Nanobody mutations at the interface with Sgpp

The target was Sgpp, a haloacid dehalogenase-like hydrolase domain-containing protein from a flowering plant (Pentapetalae).

Target sequence, possibly one domain of the protein: MTVSSENGVSSGQSSLTGLAPLEAVLFDIDGTLCDSDPLHYYAFREMLLEIGFNGGVPISEEFFIDTVAGKHNDDIALVLFPGDLERGLKFVDDKEAMFRRLAAEQLKPLNGLDKVRKWIENHGLKRAAVTNAPRANAELMISILGLSDFFDAVIIGGECEHAKPHPDPYLKGLEALKASKDHTFVFEVCIFVMPS

Starting nanobody (VHH): QVQLAETGGGLVQPGGARTLSCAASESVSSFALSGWYRQAPGKPRELVAEIYRLGSTVYGDSLKGRFTISRDNAANTVNLQMNNLAPEDTALYYCNALLVRDGENYHYWGQGTQVTVSS

This is the structural model for those sequences.
Amino acid sequence: MTVSSENGVSSGQSSLTGLAPLEAVLFDIDGTLCDSDPLHYYAFREMLLEIGFNGGVPISEEFFIDTVAGKHNDDIALVLFPGDLERGLKFVDDKEAMFRRLAAEQLKPLNGLDKVRKWIENHGLKRAAVTNAPRANAELMISILGLSDFFDAVIIGGECEHAKPHPDPYLKGLEALKASKDHTFVFEVCIFVMPS
Amino acid sequence: QVQLAETGGGLVQPGGARTLSCAASESVSSFALSGWYRQAPGKPRELVAEIYRLGSTVYGDSLKGRFTISRDNAANTVNLQMNNLAPEDTALYYCNALLVRDGENYHYWGQGTQVTVSS
């Protein structure tokens, strides 16, 4: 199930209730196109352990999911290093470098990505990536996933006035595609799991 | 097999400049990423700069502003412009690249080119 905060786009296989035909899709990357969370978790865990975070006890997956996953790096820096934003921002930059090294070796597409890609292409849908990932990470992940020529636009939350979940990145995606929210689907859930 | 060949190393005076070039046997525009690492005697290898297929760049700590990575599609090279060189920049500089082909990740490294900044 995919939900956009303001645009009224519904999830599903076809138009629902007053929606016009689907014309565009906005894709998240992490956790949507690829199973990147294990690599992010590993990078955070090892780097936090190295600096003695949590009394030298490795963070759990539950802590990662509750505190870190899906958040923009500025927010993560504030949560992990309250009162020392400069240290926090440097830590998250270093973590993204480690993530990129891990991704270059290990990142894989989620099952079903090829089918979704073909469906989008066969229906002539406009498509953009809309992500809180840094641009270097997004470009690398897109390349590894074989999607370098797939997206019409790549929107980086950190380059917007406000990052996700604020509507700014999604609105920039719509603008870049010259698409309306009434004809646009936001794809943020792995396709092997169909909610409700 | 992709082959990477570094050129441009040598002896340079402090404060001087150098451009390293990495020639590739395949199109540099096809690499998911490419870049430069360096290793000084007795130290671990460290990132100098990398450039991604769509143009984003990342630099090692304290190197941004002095060092600039670029891709020259016409010459088919990945270039590192180094300015205001100091003795601590003395190292063996390696080109690397990541090629993604048929769902597989292929990593390539050059043999390295020595840059020595006189003390």
């Amino acid at each position: 199930m995919t939900v956009s905060s303001e645009n009224g786009v519904s999830s599903g296989q076809s138009s629902l209730t007053g929606l016009a035909p689907l014309e565009a899709v906005l894709f998240d990357i992490d956790g949507t196109l690829c199973d990147s969370d294990p690599l992010h978790y590993y990078a955070f865990r090892e780097m936090l352990l190295e600096i003695g975070f949590n009394g030298g006890v490795p963070i759990s997956e539950e802590f990662f999911i509750d505190t870190v996953a899906g958040k923009h790096n500025d927010d993560i820096a504030l949560v992990l290093f309250p009162g020392d934003l400069e240290r926090g921002l440097k830590f998250v930059d270093d973590k993204e470098a480690m993530f990129r090294r891990l991704a270059a070796e290990q990142l894989k597409p989620l099952n079903g990505l090829d089918k979704v890609r073909k469906w989008i292409e066969n229906h002539g849908l406009k498509r953009a990536a809309v992500t809180n990932a840094p641009r270097a990470n997004a470009e690398l992940m897109i390349s590894i996933l074989g999607l370098s020529d797939f997206f019409d636009a790549v929107i980086i939350g950190g380059e917007c006035e406000h990052a996700k979940p604020h509507p700014d990145p999604y609105l920039k995606g719509l603008e870049a595609l010259k698409a309306s929210k009434d004809h646009t689907f936001v794809f943020e859930v792995c396709i092997f799991v169909m909610p409700s | 097999q992709v082959q990477l060949a570094e050129t441009g190393g040598g002896l340079v005076q402090p404060g001087g400049a150098r451009t390293l070039s990495c020639a590739a046997s395949e199109s540099v525009s096809s690499f998911a990423l490419s870049g430069w690492y360096r290793q000084a005697p007795g130290k671990p290898r460290e990132l100098v700069a990398e450039i991604y297929r769509l143009g984003s760049t990342v630099y090692g700590d304290s190197l941004k502003g002095r060092f600039t990575i670029s891709r020259d599609n016409a010459a088919n090279t990945v270039n590192l412009q180094m300015n205001n060189l100091a003795p601590e920049d003395t190292a063996l500089y390696y080109c690397n690249a990541l090629l993604v082909r048929d769902g597989e990740n292929y990593h390539y490294w050059g043999q390295g080119t020595q840059v020595t900044v006189s003390s």

The site was mostly helical, taking in target K90, R100 and A103 to Q106 along one stretch and R135 to I144 along another, with loop residues L107 and S148. Numbering ran sequentially along each chain and followed no antibody scheme. All structures and binding outcomes were computed, and nothing was measured.

1. The first trial combined E50->Q and S56->Y in the binder's CDR2. E50 had grazed target R100, while S56 had rested on target A136 and hydrogen-bonded to E139 through backbone and side chain. The variant was far inferior by the score, so the starting design remained the baseline. No reliable pose emerged. Tyrosine may have been too bulky beside E139, but the two mutations were not separated.

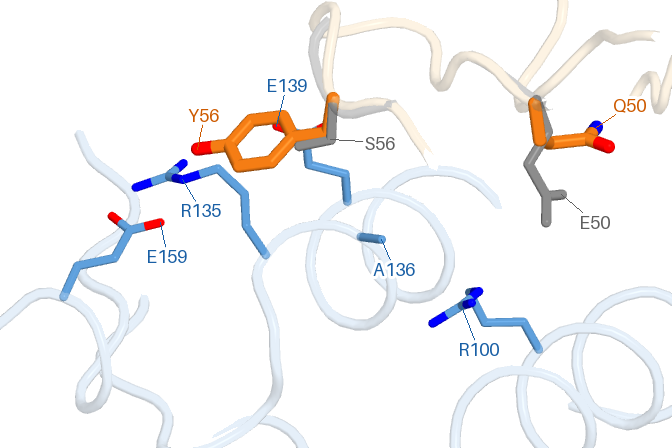
E50->Q and S56->Y overlaid on the baseline pose near target R100, A136 and E139, with old side chains gray, new ones orange and target residues blue. Only one of the repeated predictions is pictured each time, with dashes for its possible hydrogen bonds; the discussion ignores those that don't recur across predictions.

2. N105->Q and H107->F changed CDR3. N105 had lain against target A104 and hydrogen-bonded to its backbone, and H107 had only brushed A104 and E105. The result was a better predicted binder and became the baseline. Q105 hydrogen-bonded to target K108 and the backbone of A103 and L107 and touched I144, while F107 rested on A104. Either glutamine's longer reach or the added nonpolar contact could have helped.

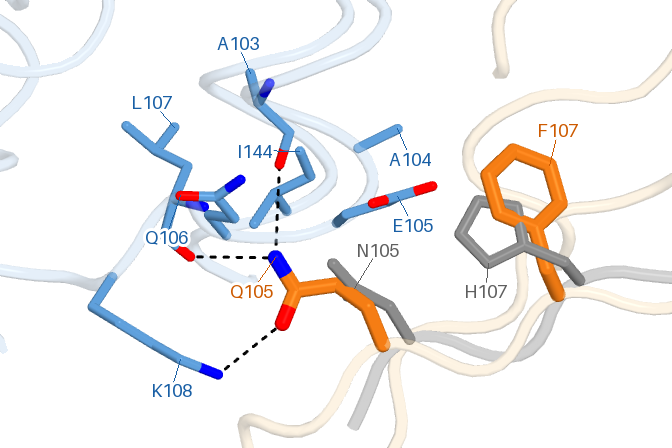
N105->Q and H107->F with target A103, A104, L107, K108 and I144.

3. Y52->R replaced a CDR2 tyrosine that had hydrogen-bonded to target R100 and packed against R100, A136 and L140. By the score, this was far inferior to the baseline. The binder could not be placed with confidence, plausibly because ring packing was lost and a positive charge now faced R100.

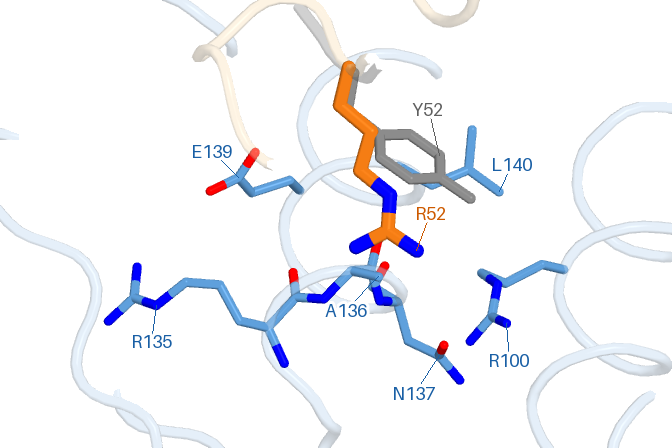
Y52->R overlaid on the baseline pose, with target R100, A136 and L140.

4. V58->T altered a CDR2 residue in marginal contact with target R100 and A136. Predicted binding was essentially unchanged, and the baseline kept valine. T58 stayed just as peripheral, which probably explained the tolerance, although binder L33 gained contact with target L140.

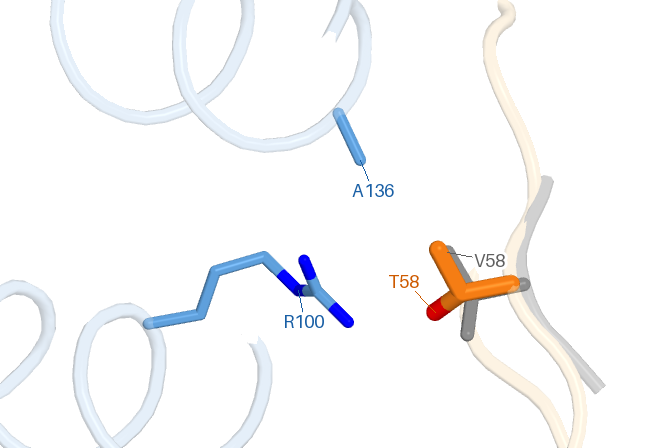
V58->T with target R100 and A136.

5. L54->I and G55->P were made together in CDR2. L54 had leaned on target E139, and the G55 backbone had hydrogen-bonded to it. The pair gave a much poorer predicted binder, with no dependable pose. Proline lacks an amide hydrogen and restricts the backbone, so it may have broken that bond, though isoleucine could also have contributed.

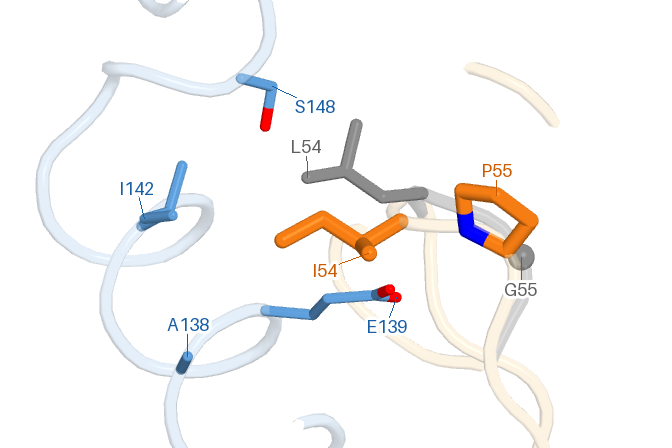
L54->I and G55->P overlaid on the baseline pose, with target E139, I142 and S148.

6. S56->D changed the serine whose backbone had hydrogen-bonded to target E139 in this baseline. It proved far inferior by the score. The pose was uncertain, but a carboxylate beside E139 would be expected to repel it.

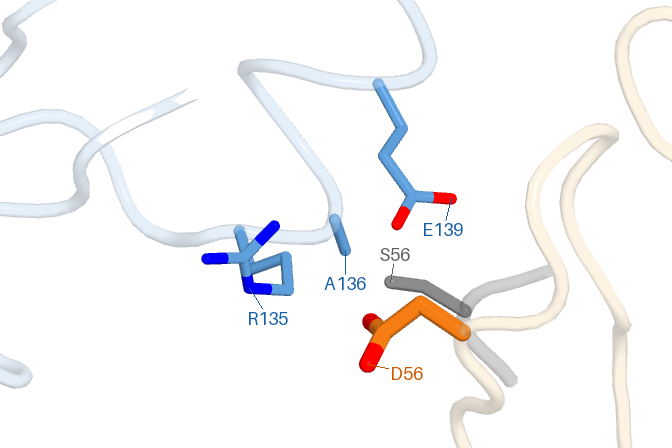
S56->D with target R135, A136 and E139.

7. Y52->F removed the hydroxyl from a residue that had hydrogen-bonded to target R100 and lain across R100, A136 and L140. The variant was a poorer predicted binder. F52 kept the packing but lost the hydrogen bond, suggesting that the hydroxyl mattered. CDR3 contacts also shifted: L98 reached target I144, and Q105 traded its bonds to target K108 and the L107 backbone for one to the A104 backbone.

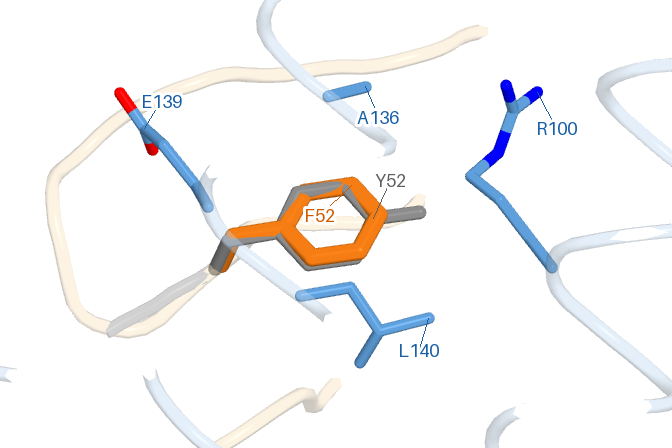
Y52->F with target R100, A136 and L140.

8. A32->Y in CDR1 accompanied R53->Y in CDR2. A32 had scarcely reached target S143, while R53 had contacted target S148 and formed a salt bridge with D149. This combination was far inferior by the score. It yielded no trustworthy pose, and either new ring might have crowded the interface.

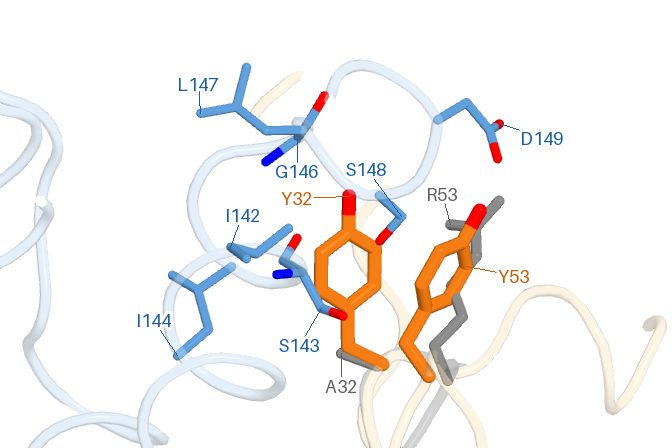
A32->Y and R53->Y overlaid on the baseline pose, with target S143, S148 and D149.

9. G55->R added a long side chain where the glycine backbone had hydrogen-bonded to target E139. A much poorer predicted binder resulted, without a reliable placement. Although the charges were complementary, the turn may have needed glycine's small size or backbone freedom.

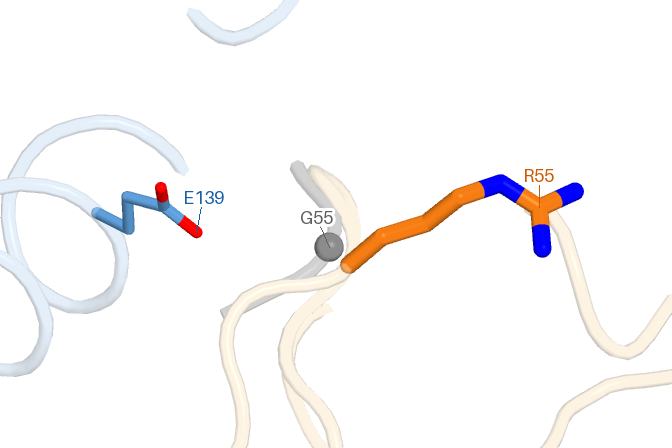
G55->R overlaid on the baseline pose, with target E139.

10. F107->I exchanged the CDR3 ring resting on target A104 for a branched aliphatic group. It was superior by the score and was carried forward. I107 only skimmed target A104 and E105, but binder L98 gained packing against target I144, and Q105 bonded to the backbone of target A104 in place of L107. The benefit may have come from the loop settling differently, since I107's own contacts did not explain it.

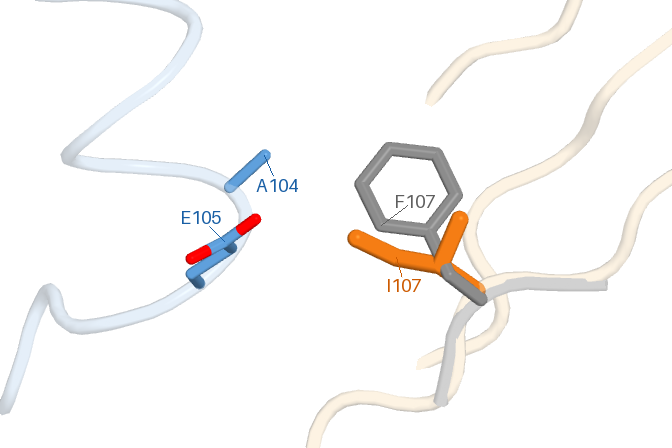
F107->I with target A104 and E105.

11. R53->E reversed the charge of a CDR2 residue that, in this baseline, had touched target S148 without the earlier salt bridge to D149. The variant was a far better predicted binder and became the baseline. E53 hydrogen-bonded to target S143 and S148. Serine hydroxyls are good donors to a carboxylate, which likely outweighed any repulsion from D149.

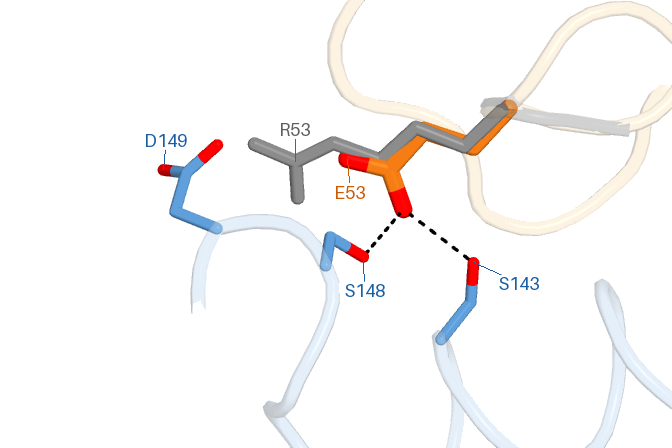
R53->E with target S143, S148 and D149.

12. S56->N replaced the serine that had held target E139 through both backbone and side-chain hydrogen bonds. Against the new baseline it was far inferior by the score. No convincing pose was found, suggesting that even a modestly larger neutral group fitted poorly here.

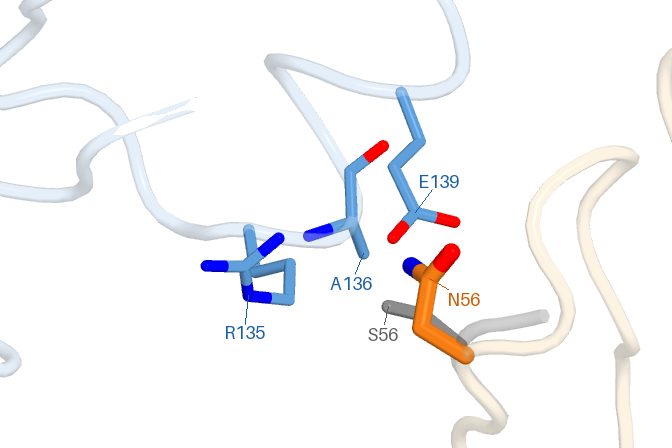
S56->N overlaid on the baseline pose, with target R135, A136 and E139.

13. L54->R put a positive charge where leucine had packed against target E139. This made a much poorer predicted binder. Its placement was unresolved, but nonpolar packing seemed to serve this position better than a possible salt bridge.

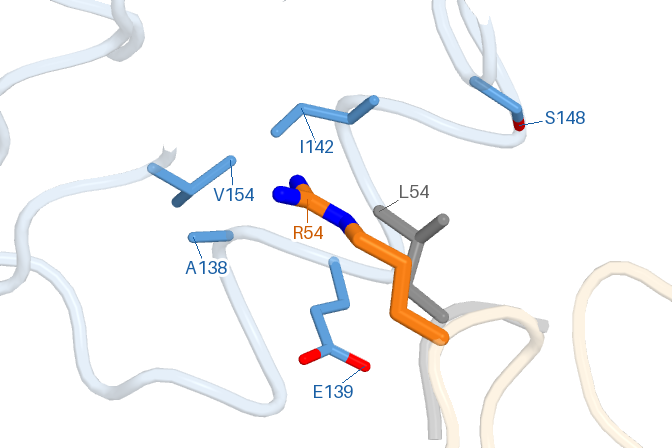
L54->R overlaid on the baseline pose, with target E139, I142 and V154.

14. Y52->K substituted a flexible cation for the tyrosine that had bonded to target R100 and covered A136 and L140. The variant came out far inferior by the score and lacked a credible pose. As with arginine, lost packing and repulsion from R100 were likely causes.

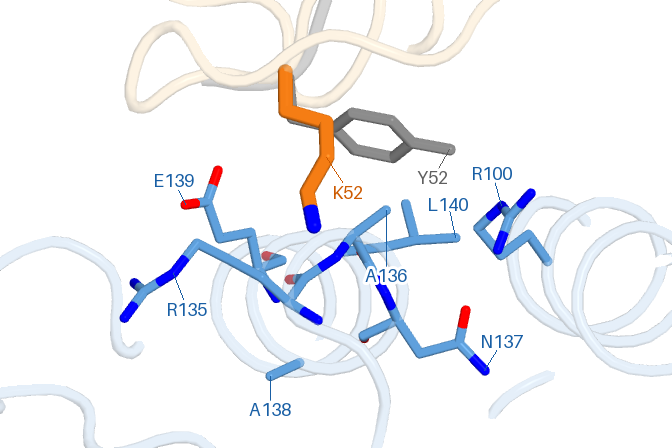
Y52->K overlaid on the baseline pose, with target R100, A136 and L140.

15. S56->R placed arginine where serine had hydrogen-bonded to target E139. It was a far poorer predicted binder, and its contacts could not be assigned. Acidic, neutral and basic replacements had now all fared badly, pointing to size and geometry more than charge.

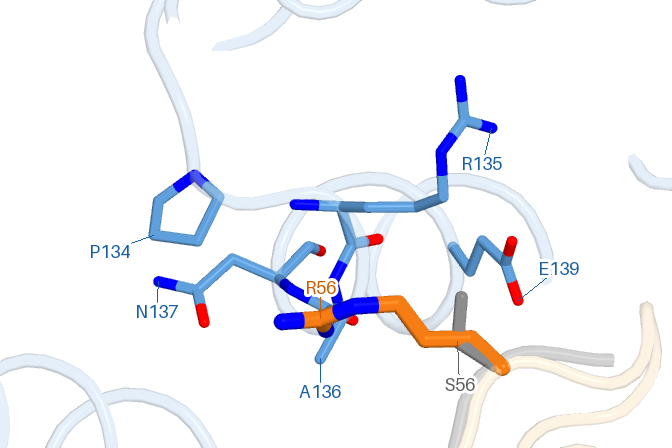
S56->R overlaid on the baseline pose, with target R135, A136 and E139.

16. A32->F was paired with S56->D. A32 had lightly touched target S143, and S56 had hydrogen-bonded to target E139. By the score the pair was far inferior, and no reliable complex was modelled. S56->D alone had done similar harm on an earlier baseline, so the effect of A32->F remained unknown.

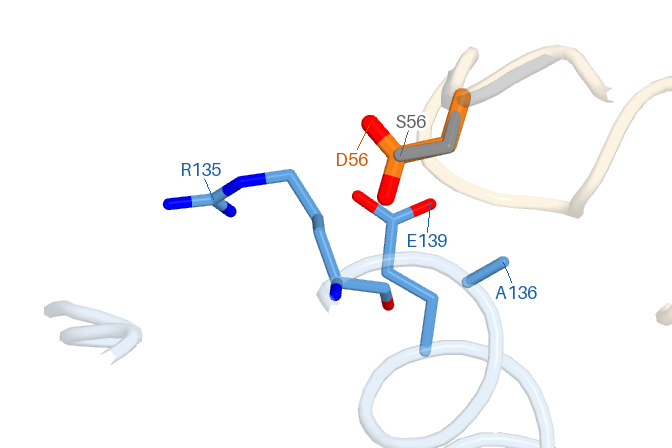
S56->D overlaid on the baseline pose, with target R135, A136 and E139.

The best design came from trial 11 and carried R53->E, N105->Q and H107->I, the last by way of phenylalanine. It was a far better predicted binder than the start, with a confidently modelled interface.

Final sequence: QVQLAETGGGLVQPGGARTLSCAASESVSSFALSGWYRQAPGKPRELVAEIYELGSTVYGDSLKGRFTISRDNAANTVNLQMNNLAPEDTALYYCNALLVRDGEQYIYWGQGTQVTVSS

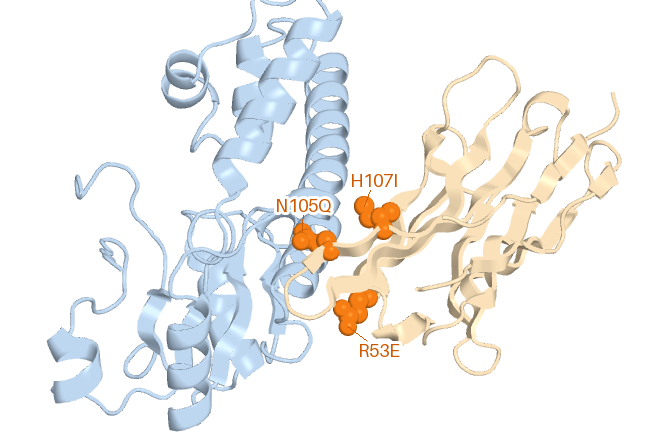
The final complex, with the target pale blue, the binder pale orange and side chains that differ from the start as orange spheres.

The predictions favored a CDR2 fitted closely around target E139, with leucine at binder position 54 for packing, glycine at 55 for a backbone hydrogen bond and a small serine at 56 bonding through backbone and hydroxyl. They preferred tyrosine at 52, its ring on target R100, A136 and L140 and its hydroxyl bonded to R100, and glutamate at 53 facing target S143 and S148. Binder E50 and framework D61 formed modelled salt bridges with target R100 and K90 respectively, though neither was tested alone.

In CDR3, the favored design set nonpolar L98, V100 and I107 against the patch formed by target A104 and I144, with Q105 reaching the target backbone at A103 and L107. Isoleucine was preferred to phenylalanine at 107. The predictions argued against positive side chains at binder positions 52 through 56, even beside acidic target residues, and against enlarging G55 or S56 or removing the Y52 hydroxyl.